User: How does an antibody grip a surface that mixes oily and aromatic side chains with charges of both signs and exposed backbone? My target is the P2-like prophage tail protein X-like protein from Pseudomonadota.

Target sequence: MATYRAKEGEMVDEICQLYYGRTQGVVERVYAANRGLAALGPRLPAGTLVELPEVEGEVVESRRVKVPWSQEQ

Starting antibody Fv: VH: QVQLVQSGAEVKKPGASVKVSCKASGYTSTLYLIHWVRQAPGQGLEWMGYILFKFGVTKYNEKFKGKATMTSDTSASTAYMELSSLRSDDTAVYYCARSDLNSFSFEYWGQGTTVTVSS VL: DIVMTQSPSTLSASVGDRVTITCKASQSVSIYVAWYQQKPGKAPKLLISDATNLQSGVPSRFSGSGSGTEFTLTISSLQPDDFATYFCQQDYDYPLTFGQGTKLEIK

Structure prediction before any mutation:
Amino acid sequence: MATYRAKEGEMVDEICQLYYGRTQGVVERVYAANRGLAALGPRLPAGTLVELPEVEGEVVESRRVKVPWSQEQ
Amino acid sequence: QVQLVQSGAEVKKPGASVKVSCKASGYTSTLYLIHWVRQAPGQGLEWMGYILFKFGVTKYNEKFKGKATMTSDTSASTAYMELSSLRSDDTAVYYCARSDLNSFSFEYWGQGTTVTVSS
Amino acid sequence: DIVMTQSPSTLSASVGDRVTITCKASQSVSIYVAWYQQKPGKAPKLLISDATNLQSGVPSRFSGSGSGTEFTLTISSLQPDDFATYFCQQDYDYPLTFGQGTKLEIK
């Protein structure tokens, strides 16, 4: 699990796009791993620490390769 | 022990393209960003953007969108930056630099690549 | 874009002097300022992160202070090796921006 320090006004979906290469299936996981994050609003204060869980053992590159026929379930 | 080694100096004519490489070596236990920073002759430093080395995900300074294209090749441990449609004011030293995700301060720097654009 | 303005642009001082370089941000950047030293023909070297955190291997005569809009880099007893240009940099908001630099000349 890695930790990301948000820049002023960054949103969780932008952070997910950076780290996972997608928002699908990961944004809810990030909120689940970071209690109270949603209460800060959509745009995070600078310095907010966001824990980034392992998602189904996949990295961004692997996930994109592993969706050969659809938005793989 | 982390080391960033950049490709050599380039002399180009206006309108050409150049691709600068940045090879990373040394053990890396966490994810990191490779940033590109330019320094025109006698000038300060300008942040151009970054690439998340492991996953190839990019963020650009708006000023350099359309000018710079950042890529990575994880099998070669190398990040690249391509500059297109070169103009004389693209003459600068281009650095790659590394940060982690917790602080975008640049602990490790490449030696710089001088790109000279002249008629 | 957040503008980082350094003063002075050039500073002349003698070995043993205490010198202070100031960096002013156009808006609050909290503590998210780094300081770099750059010698001619070389890449910048990180000295200070998060306004005050001295990097490993940097001599203890270097220190940083400040928060919000004003930041300082202090060299408590100037050494001949400290001749260089110094830059501040914010990582509060995109795009990351650097100060214009302060050239420190040793008399």
């Amino acid at each position: 699990m890695a930790t990301y320090r948000a820049k002023e006004g960054e949103m969780v979906d932008e952070i997910c796009q950076l780290y996972y290469g997608r928002t699908q299936g990961v944004v809810e996981r990030v909120y689940a791993a970071n209690r109270g994050l949603a209460a800060l609003g959509p745009r995070l204060p600078a310095g907010t620490l966001v824990e980034l869980p392992e998602v189904e053992g996949e990295v961004v590159e692997s996930r994109r390769v592993k969706v050969p026929w659809s938005q793989e379930q | 022990q982390v080391q960033l080694v950049q490709s050599g100096a380039e002399v180009k004519k206006p309108g050409a393209s150049v691709k600068v490489s940045c090879k990373a070596s040394g053990y890396t236990s966490t994810l990191y960003l490779i940033h590109w920073v330019r320094q025109a002759p006698g000038q300060g430093l300008e942040w151009m953007g970054y690439i998340l080395f492991k996953f190839g995900v990019t963020k650009y300074n708006e000023k350099f969108k359309g000018k710079a294209t950042m890529t990575s090749d994880t099998s070669a441990s190398t990040a690249y930056m391509e500059l297109s449609s070169l103009r004389s004011d693209d003459t600068a030293v281009y650095y790659c630099a590394r940060s982690d995700l917790n602080s975008f301060s640049f602990e490790y720097w490449g030696q710089g690549t001088t790109v000279t654009v002249s008629s | 874009d957040i503008v980082m303005t350094q003063s002075p642009s050039t500073l002349s001082a003698s070995v043993g002097d205490r010198v202070t370089i100031t960096c002013k941000a156009s808006q609050s950047v909290s503590i998210y300022v780094a300081w770099y030293q750059q010698k001619p023909g070389k890449a910048p070297k990180l000295l200070i992160s998060d306004a005050t955190n001295l990097q490993s291997g940097v001599p203890s005569r270097f220190s940083g202070s400040g928060s919000g809009t004003e930041f300082t880099l202090t060299i408590s007893s100037l050494q001949p090796d400290d001749f260089a240009t110094y830059f501040c940099q914010q990582d509060y908001d995109y795009p990351l921006t650097f100060g214009q630099g302060t050239k420190l000349e040793i008399k």

Model: It has to cover the nonpolar parts while giving partners to the polar groups it buries. Here the site spans a strand from A2 to R5, a loop carrying K7, E8 and E10, a helix bearing L18, Y19 and Y20, and a patch at A46 and G47. All structures and binding outcomes here are computed, not measured. Antibody residues are marked heavy or light and numbered sequentially along each chain; unmarked residues are the target's.

User: The starting antibody is our working design. Heavy Y50, in CDR-H2, rests against L18. What does heavy Y50→D do?

Model: It brings a large predicted loss, with no reliable placement on the target. Aspartate is short and charged, so it probably cannot replace a ring covering leucine.

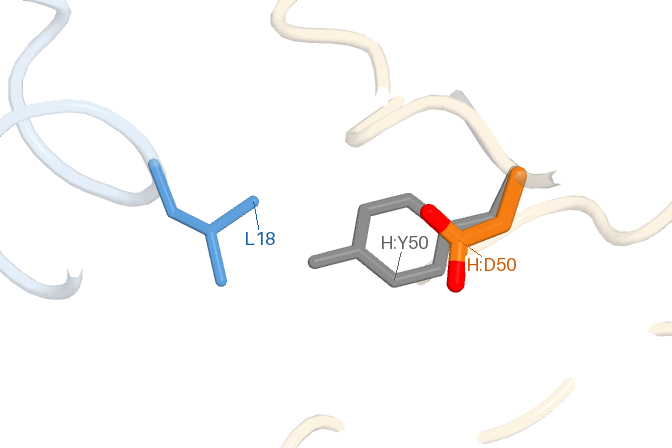
Heavy Y50→D near target L18, overlaid on the earlier pose, with the old side chain gray, the new one orange and the target blue. These views use one predicted model apiece and draw its polar contacts as dashes; the text follows the consensus of the predictions, so the two can differ.

User: Heavy N102 in CDR-H3 has a backbone hydrogen bond with R5. Light Y94 in CDR-L3 hydrogen-bonds to Y4 and E10 and touches K7. What about heavy N102→T with light Y94→N?

Model: The pair is expected to hurt. The binding geometry is too uncertain to give new contacts. Losing the tyrosine's reach is a plausible cause, but the mutations cannot be separated.

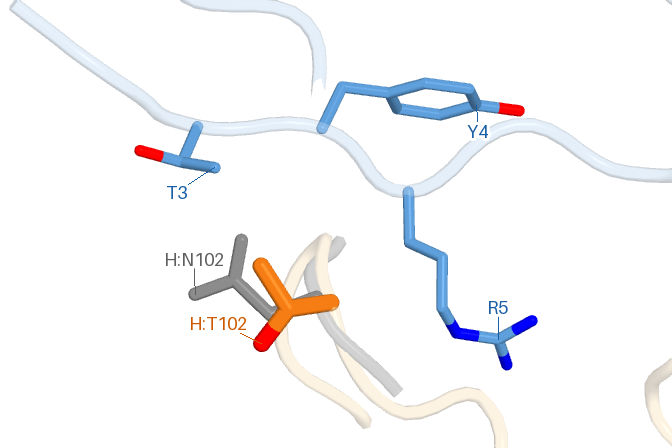
Heavy N102→T beside target T3, Y4 and R5.

User: Light Y32, in CDR-L1, lies against R5, A46 and G47. How does light Y32→R fare?

Model: It is predicted to bind far more weakly, and no dependable pose emerges. Arginine removes a flat packing surface and may repel R5.

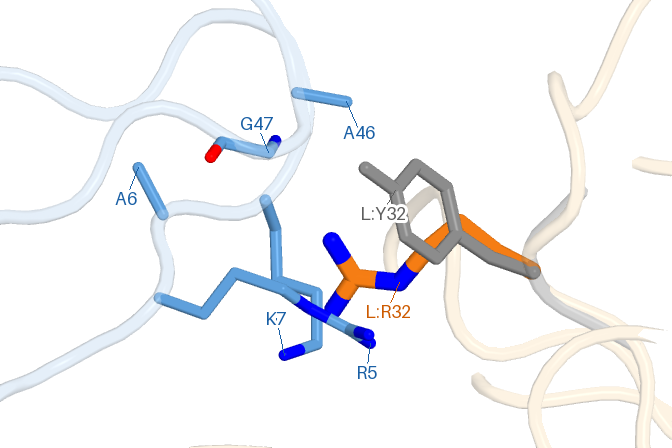
Light Y32→R on the earlier pose, with target R5, A6, K7, A46 and G47.

User: And light Y32→K with light Y92→P? The latter tyrosine, in CDR-L3, touches A46 and E8 and hydrogen-bonds to E8, including backbone to backbone.

Model: That is a predicted loss, again without a trustworthy structure. Lysine could repel R5, and proline lacks both the aromatic ring and a backbone NH, so either may contribute.

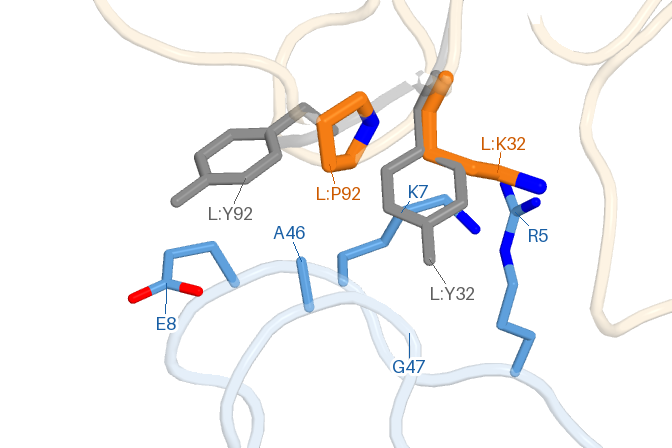
Light Y92→P and light Y32→K on the earlier pose, with target R5, K7, E8, A46 and G47.

User: What about heavy N102→I, at the backbone link to R5, with light D93→S, where the CDR-L3 aspartate sits against E8?

Model: This trial gives a large predicted gain and becomes the working design. Heavy I102 keeps the backbone bond and nestles against T3, Y4 and R5, while light S93 only grazes K7 and E8. Nonpolar cover for the strand and less repulsion near E8 are both plausible, and neither mutation can take sole credit.

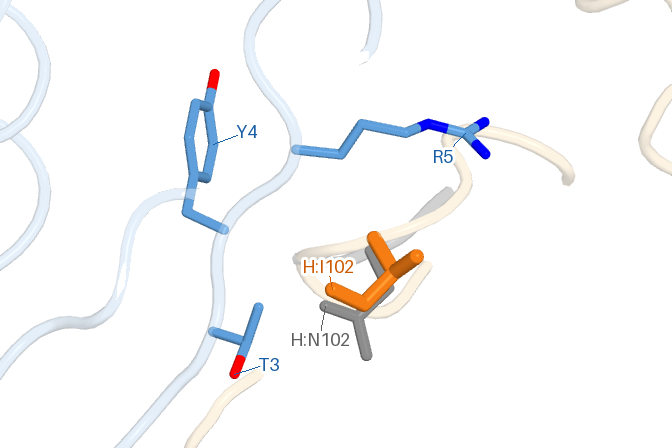
Heavy N102→I beside target T3, Y4 and R5.

User: Heavy L101 in CDR-H3 touches Y4 and Y19 and pairs its backbone with that of R5. Light D91 in CDR-L3 forms a salt bridge with R5. What follows from heavy L101→V plus light D91→S?

Model: The variant is predicted to bind much more weakly. Valine keeps Y4 and the backbone bond but misses Y19, and serine merely brushes K7, with no salt bridge. Reduced packing and lost charge pairing may both matter.

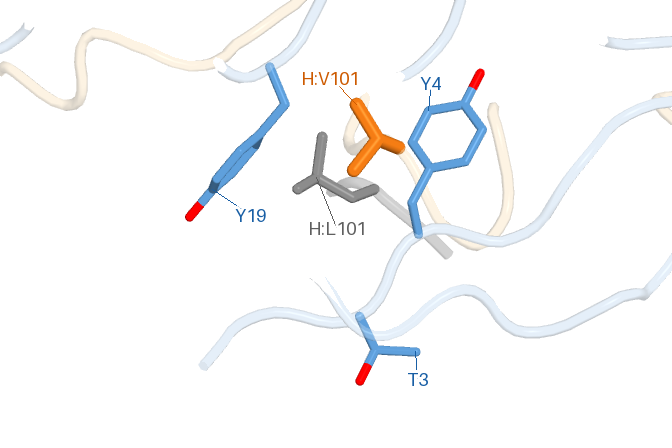
Heavy L101→V with target T3, Y4 and Y19.

User: Heavy I102 now covers T3, Y4 and R5. How does heavy I102→W compare?

Model: It is expected to hurt. Tryptophan keeps T3 and the backbone bond but trades packing against Y4 and R5 for L49. The antibody shifts, bringing heavy F55 against G21. The indole is probably too bulky to lie along the strand as isoleucine does.

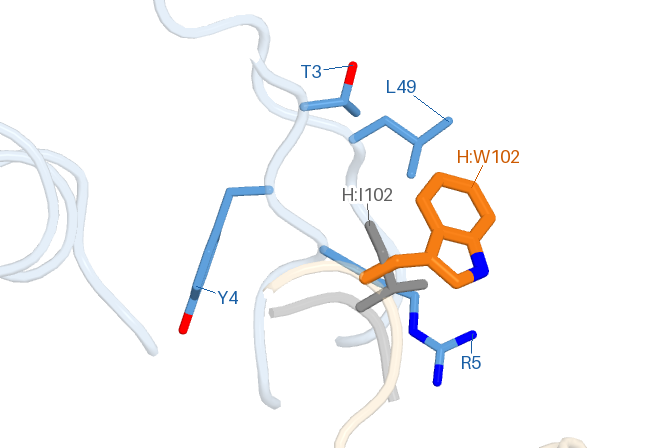
Heavy I102→W with target T3, Y4, R5 and L49.

User: Heavy F104, also in CDR-H3, contacts Y4 and K7. What about heavy F104→M?

Model: Predicted binding is about the same, so phenylalanine stays. Methionine reaches both residues, though heavy I102 loses touch with Y4. A flexible nonpolar chain can apparently stand in for the ring.

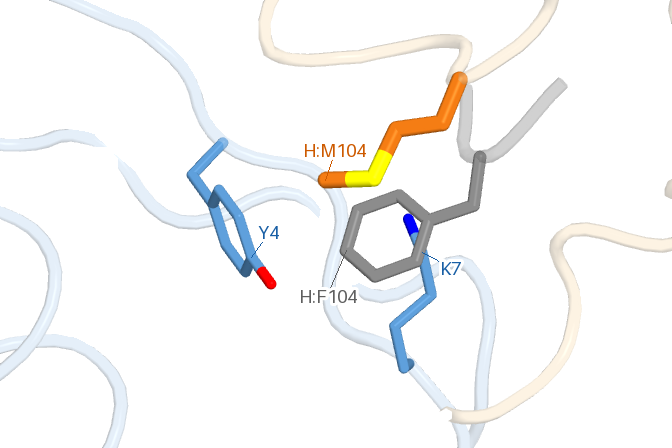
Heavy F104→M with target Y4 and K7.

User: In CDR-H1, heavy L31 leans on Y19. What does heavy L31→D do?

Model: It is predicted to bind more tightly and joins the working design. Aspartate makes a hydrogen bond with Y19, presumably accepting it from the tyrosine hydroxyl, which a leucine side chain cannot do.

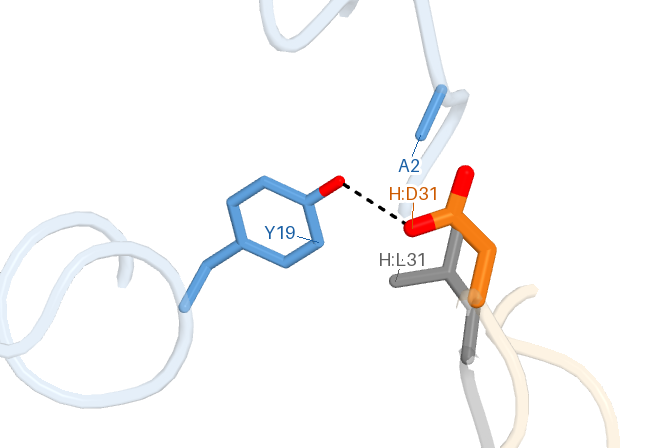
Heavy L31→D with target A2 and Y19.

User: Heavy K59 in CDR-H2 touches L18, and heavy L101 still spans Y4 and Y19. How about heavy K59→A with heavy L101→Y?

Model: Together they give a predicted loss. Alanine hardly reaches L18. Tyrosine keeps the leucine's contacts and adds A2, but heavy D31 loses its bond to Y19 and heavy F104 leaves Y4. The ring may crowd its neighbours, although shortening the lysine could also contribute.

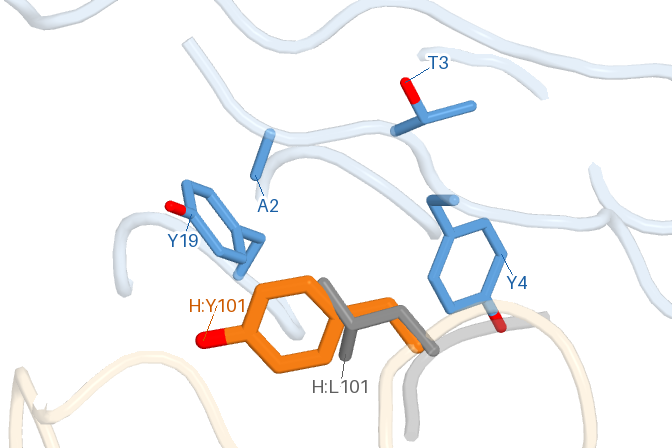
Heavy L101→Y with target A2, T3, Y4 and Y19.

User: Heavy K54 in CDR-H2 has a salt bridge with target E54. What happens with heavy K54→S?

Model: Little changes in predicted binding, and the mutation is not kept. Serine skims S62 in a shifted pose, where heavy Y50 meets L18, heavy K59 leaves it and heavy F55 leaves Y19. The salt bridge seems dispensable.

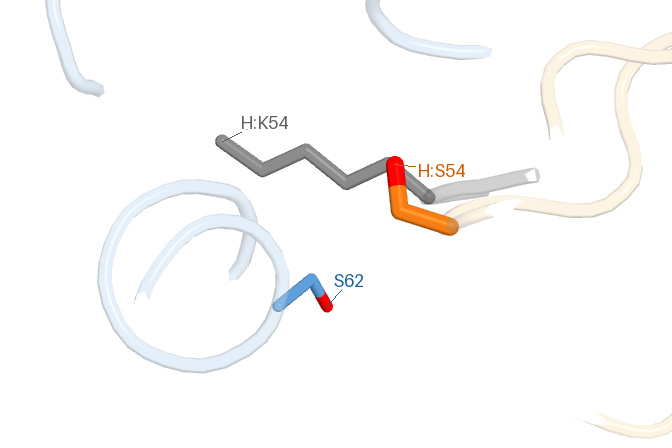
Heavy K54→S near target S62, with the old binder laid onto the new pose.

User: Nearby, heavy T58 only brushes L18. And heavy T58→Y?

Model: It is expected to make no real difference, so threonine remains. Tyrosine finds no lasting target contact, which may explain the indifference. As the pose moves, heavy D31 picks up A2 and heavy I102 loses Y4.

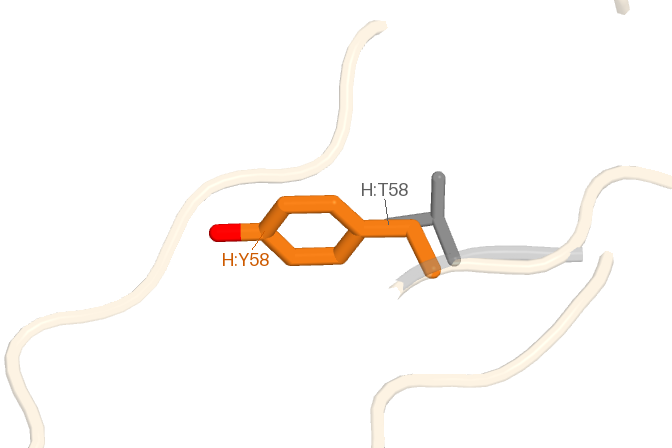
Heavy T58→Y, with the old binder on the new pose and no target residue close enough to draw.

User: Light D50 in CDR-L2 forms a salt bridge with R5. What if light D50→E accompanies heavy F104→W, at the contact with Y4 and K7?

Model: This combination is predicted to bind more weakly. Tryptophan adds contact with R5, and backbone hydrogen bonds appear between heavy S103 and R5 and between light D91 and K7. However, glutamate loses the salt bridge, and heavy I102 stops packing against Y4 and R5. Either larger side chain may disturb the fit around the arginine.

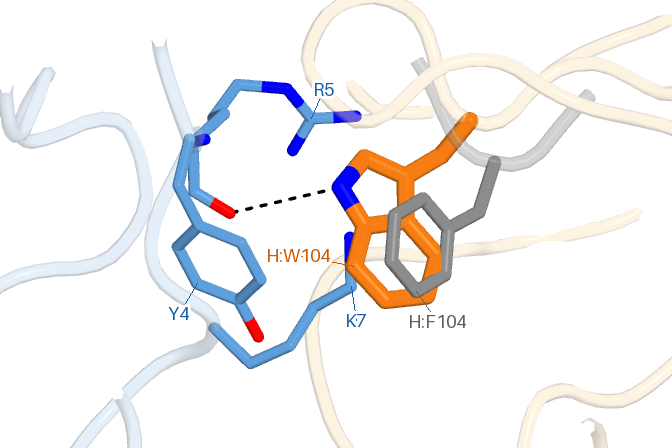
Heavy F104→W with target Y4, R5 and K7.

User: Heavy S103 in CDR-H3 just grazes R5, while light D91 pairs with its charge. What about heavy S103→E with light D91→Y?

Model: The result is a large predicted loss. Tyrosine makes only glancing contact with R5 and K7, and glutamate scarcely meets R5. The new acid apparently fails to replace the lost salt bridge, though added bulk at either position may also hurt.

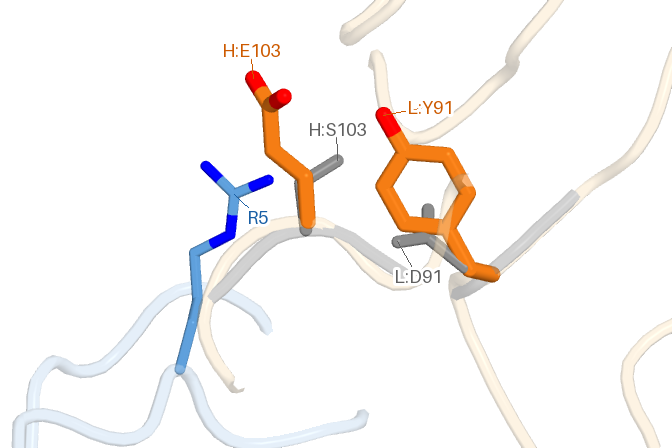
Light D91→Y and heavy S103→E near target R5, with the old binder on the new pose.

User: Heavy F55 in CDR-H2 lies against Y19 and Y20. How does heavy F55→W fare alongside light D50→Q, at the salt bridge to R5?

Model: They are expected to hurt. In a shifted pose, tryptophan hardly reaches Y19 and glutamine has no stable contact. Light D91 gains a backbone hydrogen bond with R5, while heavy I102 loses Y4. Poorer helix packing and the missing charge are both candidate causes.

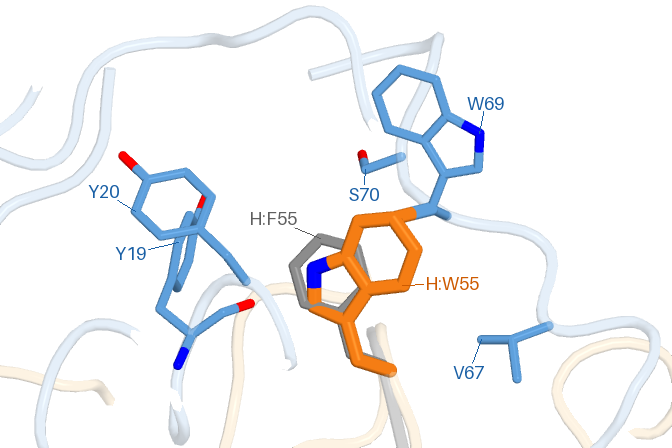
Heavy F55→W with target Y19, Y20, V67, W69 and S70, the old binder laid onto the new pose.

User: Heavy L52, in CDR-H2, touches Y19 in the working design. What does heavy L52→F do?

Model: It gives a predicted gain and is carried forward. Phenylalanine covers both L18 and Y19. Heavy Y50 replaces heavy K59 against L18, and light Y94 regains a hydrogen bond to E10. The broader ring probably fills the space beside the helix better.

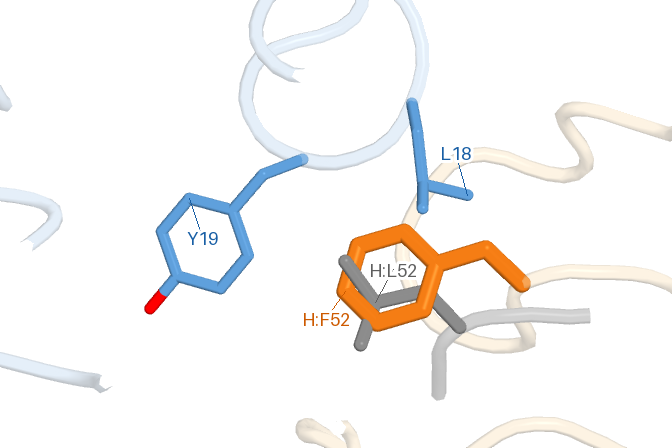
Heavy L52→F with target L18 and Y19.

User: Heavy I102 currently sits against T3 and R5. What about heavy I102→L?

Model: Predicted binding holds roughly level, and isoleucine stays. Leucine lies against T3 and Y4 and keeps the backbone bond to R5, suggesting that either aliphatic shape suits the strand.

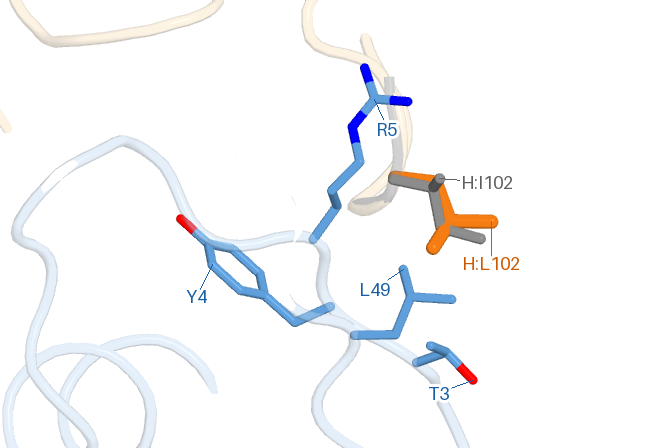
Heavy I102→L with target T3, Y4, R5 and L49.

User: And heavy L101→G, where leucine touches Y4 and Y19 and bonds to the R5 backbone?

Model: That is expected to hurt greatly. The backbone bond survives, but the packing disappears. Heavy D31 also loses Y19, and heavy I102 no longer packs against R5. The leucine likely both fills the space between strand and helix and supports neighbouring contacts, and glycine may loosen the loop.

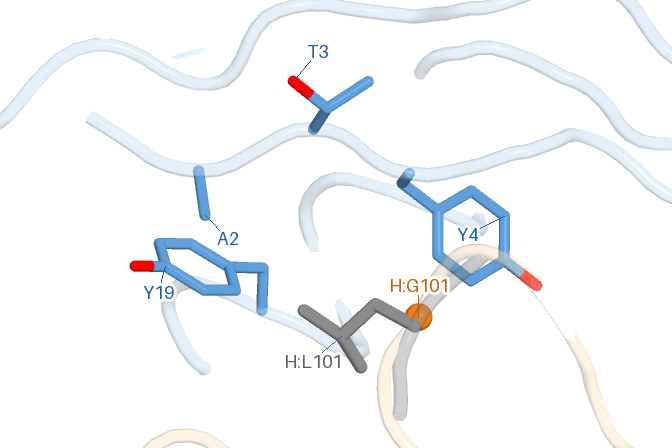
Heavy L101→G with target A2, T3, Y4 and Y19.

User: Which design ranks highest overall?

Model: The one carrying heavy L31→D, heavy L52→F, heavy N102→I and light D93→S, which is predicted to bind far more tightly than the start and has a confidently modelled interface.

Its sequence: VH: QVQLVQSGAEVKKPGASVKVSCKASGYTSTDYLIHWVRQAPGQGLEWMGYIFFKFGVTKYNEKFKGKATMTSDTSASTAYMELSSLRSDDTAVYYCARSDLISFSFEYWGQGTTVTVSS VL: DIVMTQSPSTLSASVGDRVTITCKASQSVSIYVAWYQQKPGKAPKLLISDATNLQSGVPSRFSGSGSGTEFTLTISSLQPDDFATYFCQQDYSYPLTFGQGTKLEIK

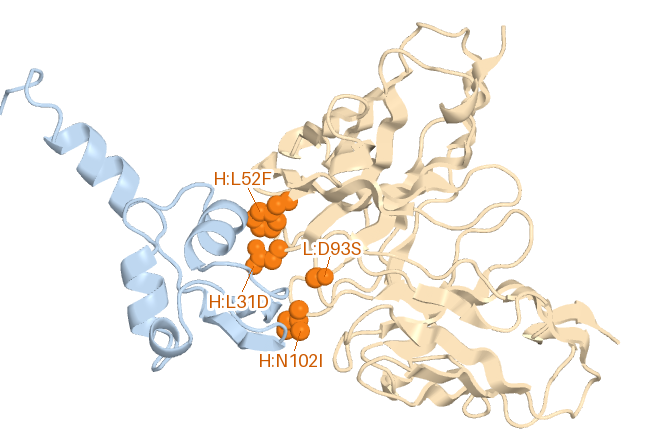
The whole final complex, with the target pale blue, the binder pale orange and side chains that differ from the start as orange spheres.

User: What does this target want from a binder?

Model: Along the strand, the predictions favor backbone hydrogen bonds to R5 from residues with medium-sized aliphatic side chains: leucine at heavy 101, and isoleucine or leucine at heavy 102. Phenylalanine or methionine serves at heavy 104. Over the helix, they favor aromatic rings at heavy Y50 and heavy F52, with heavy D31 as a polar partner for Y19. Light Y32 supplies a ring beside R5.

They also support keeping light D50 and light D91 paired with R5, light Y92 and light Y94 bonded to the acidic loop, and heavy F55 on the helix, with a small neutral residue at light 93. That evidence is less certain because it comes from paired mutations.

The predictions argue against positive charge at light 32, aspartate at heavy 50, glycine at heavy 101 and tryptophan at heavy 102. Added bulk is favored where it extends the packing without displacing the contacts around R5 and Y19.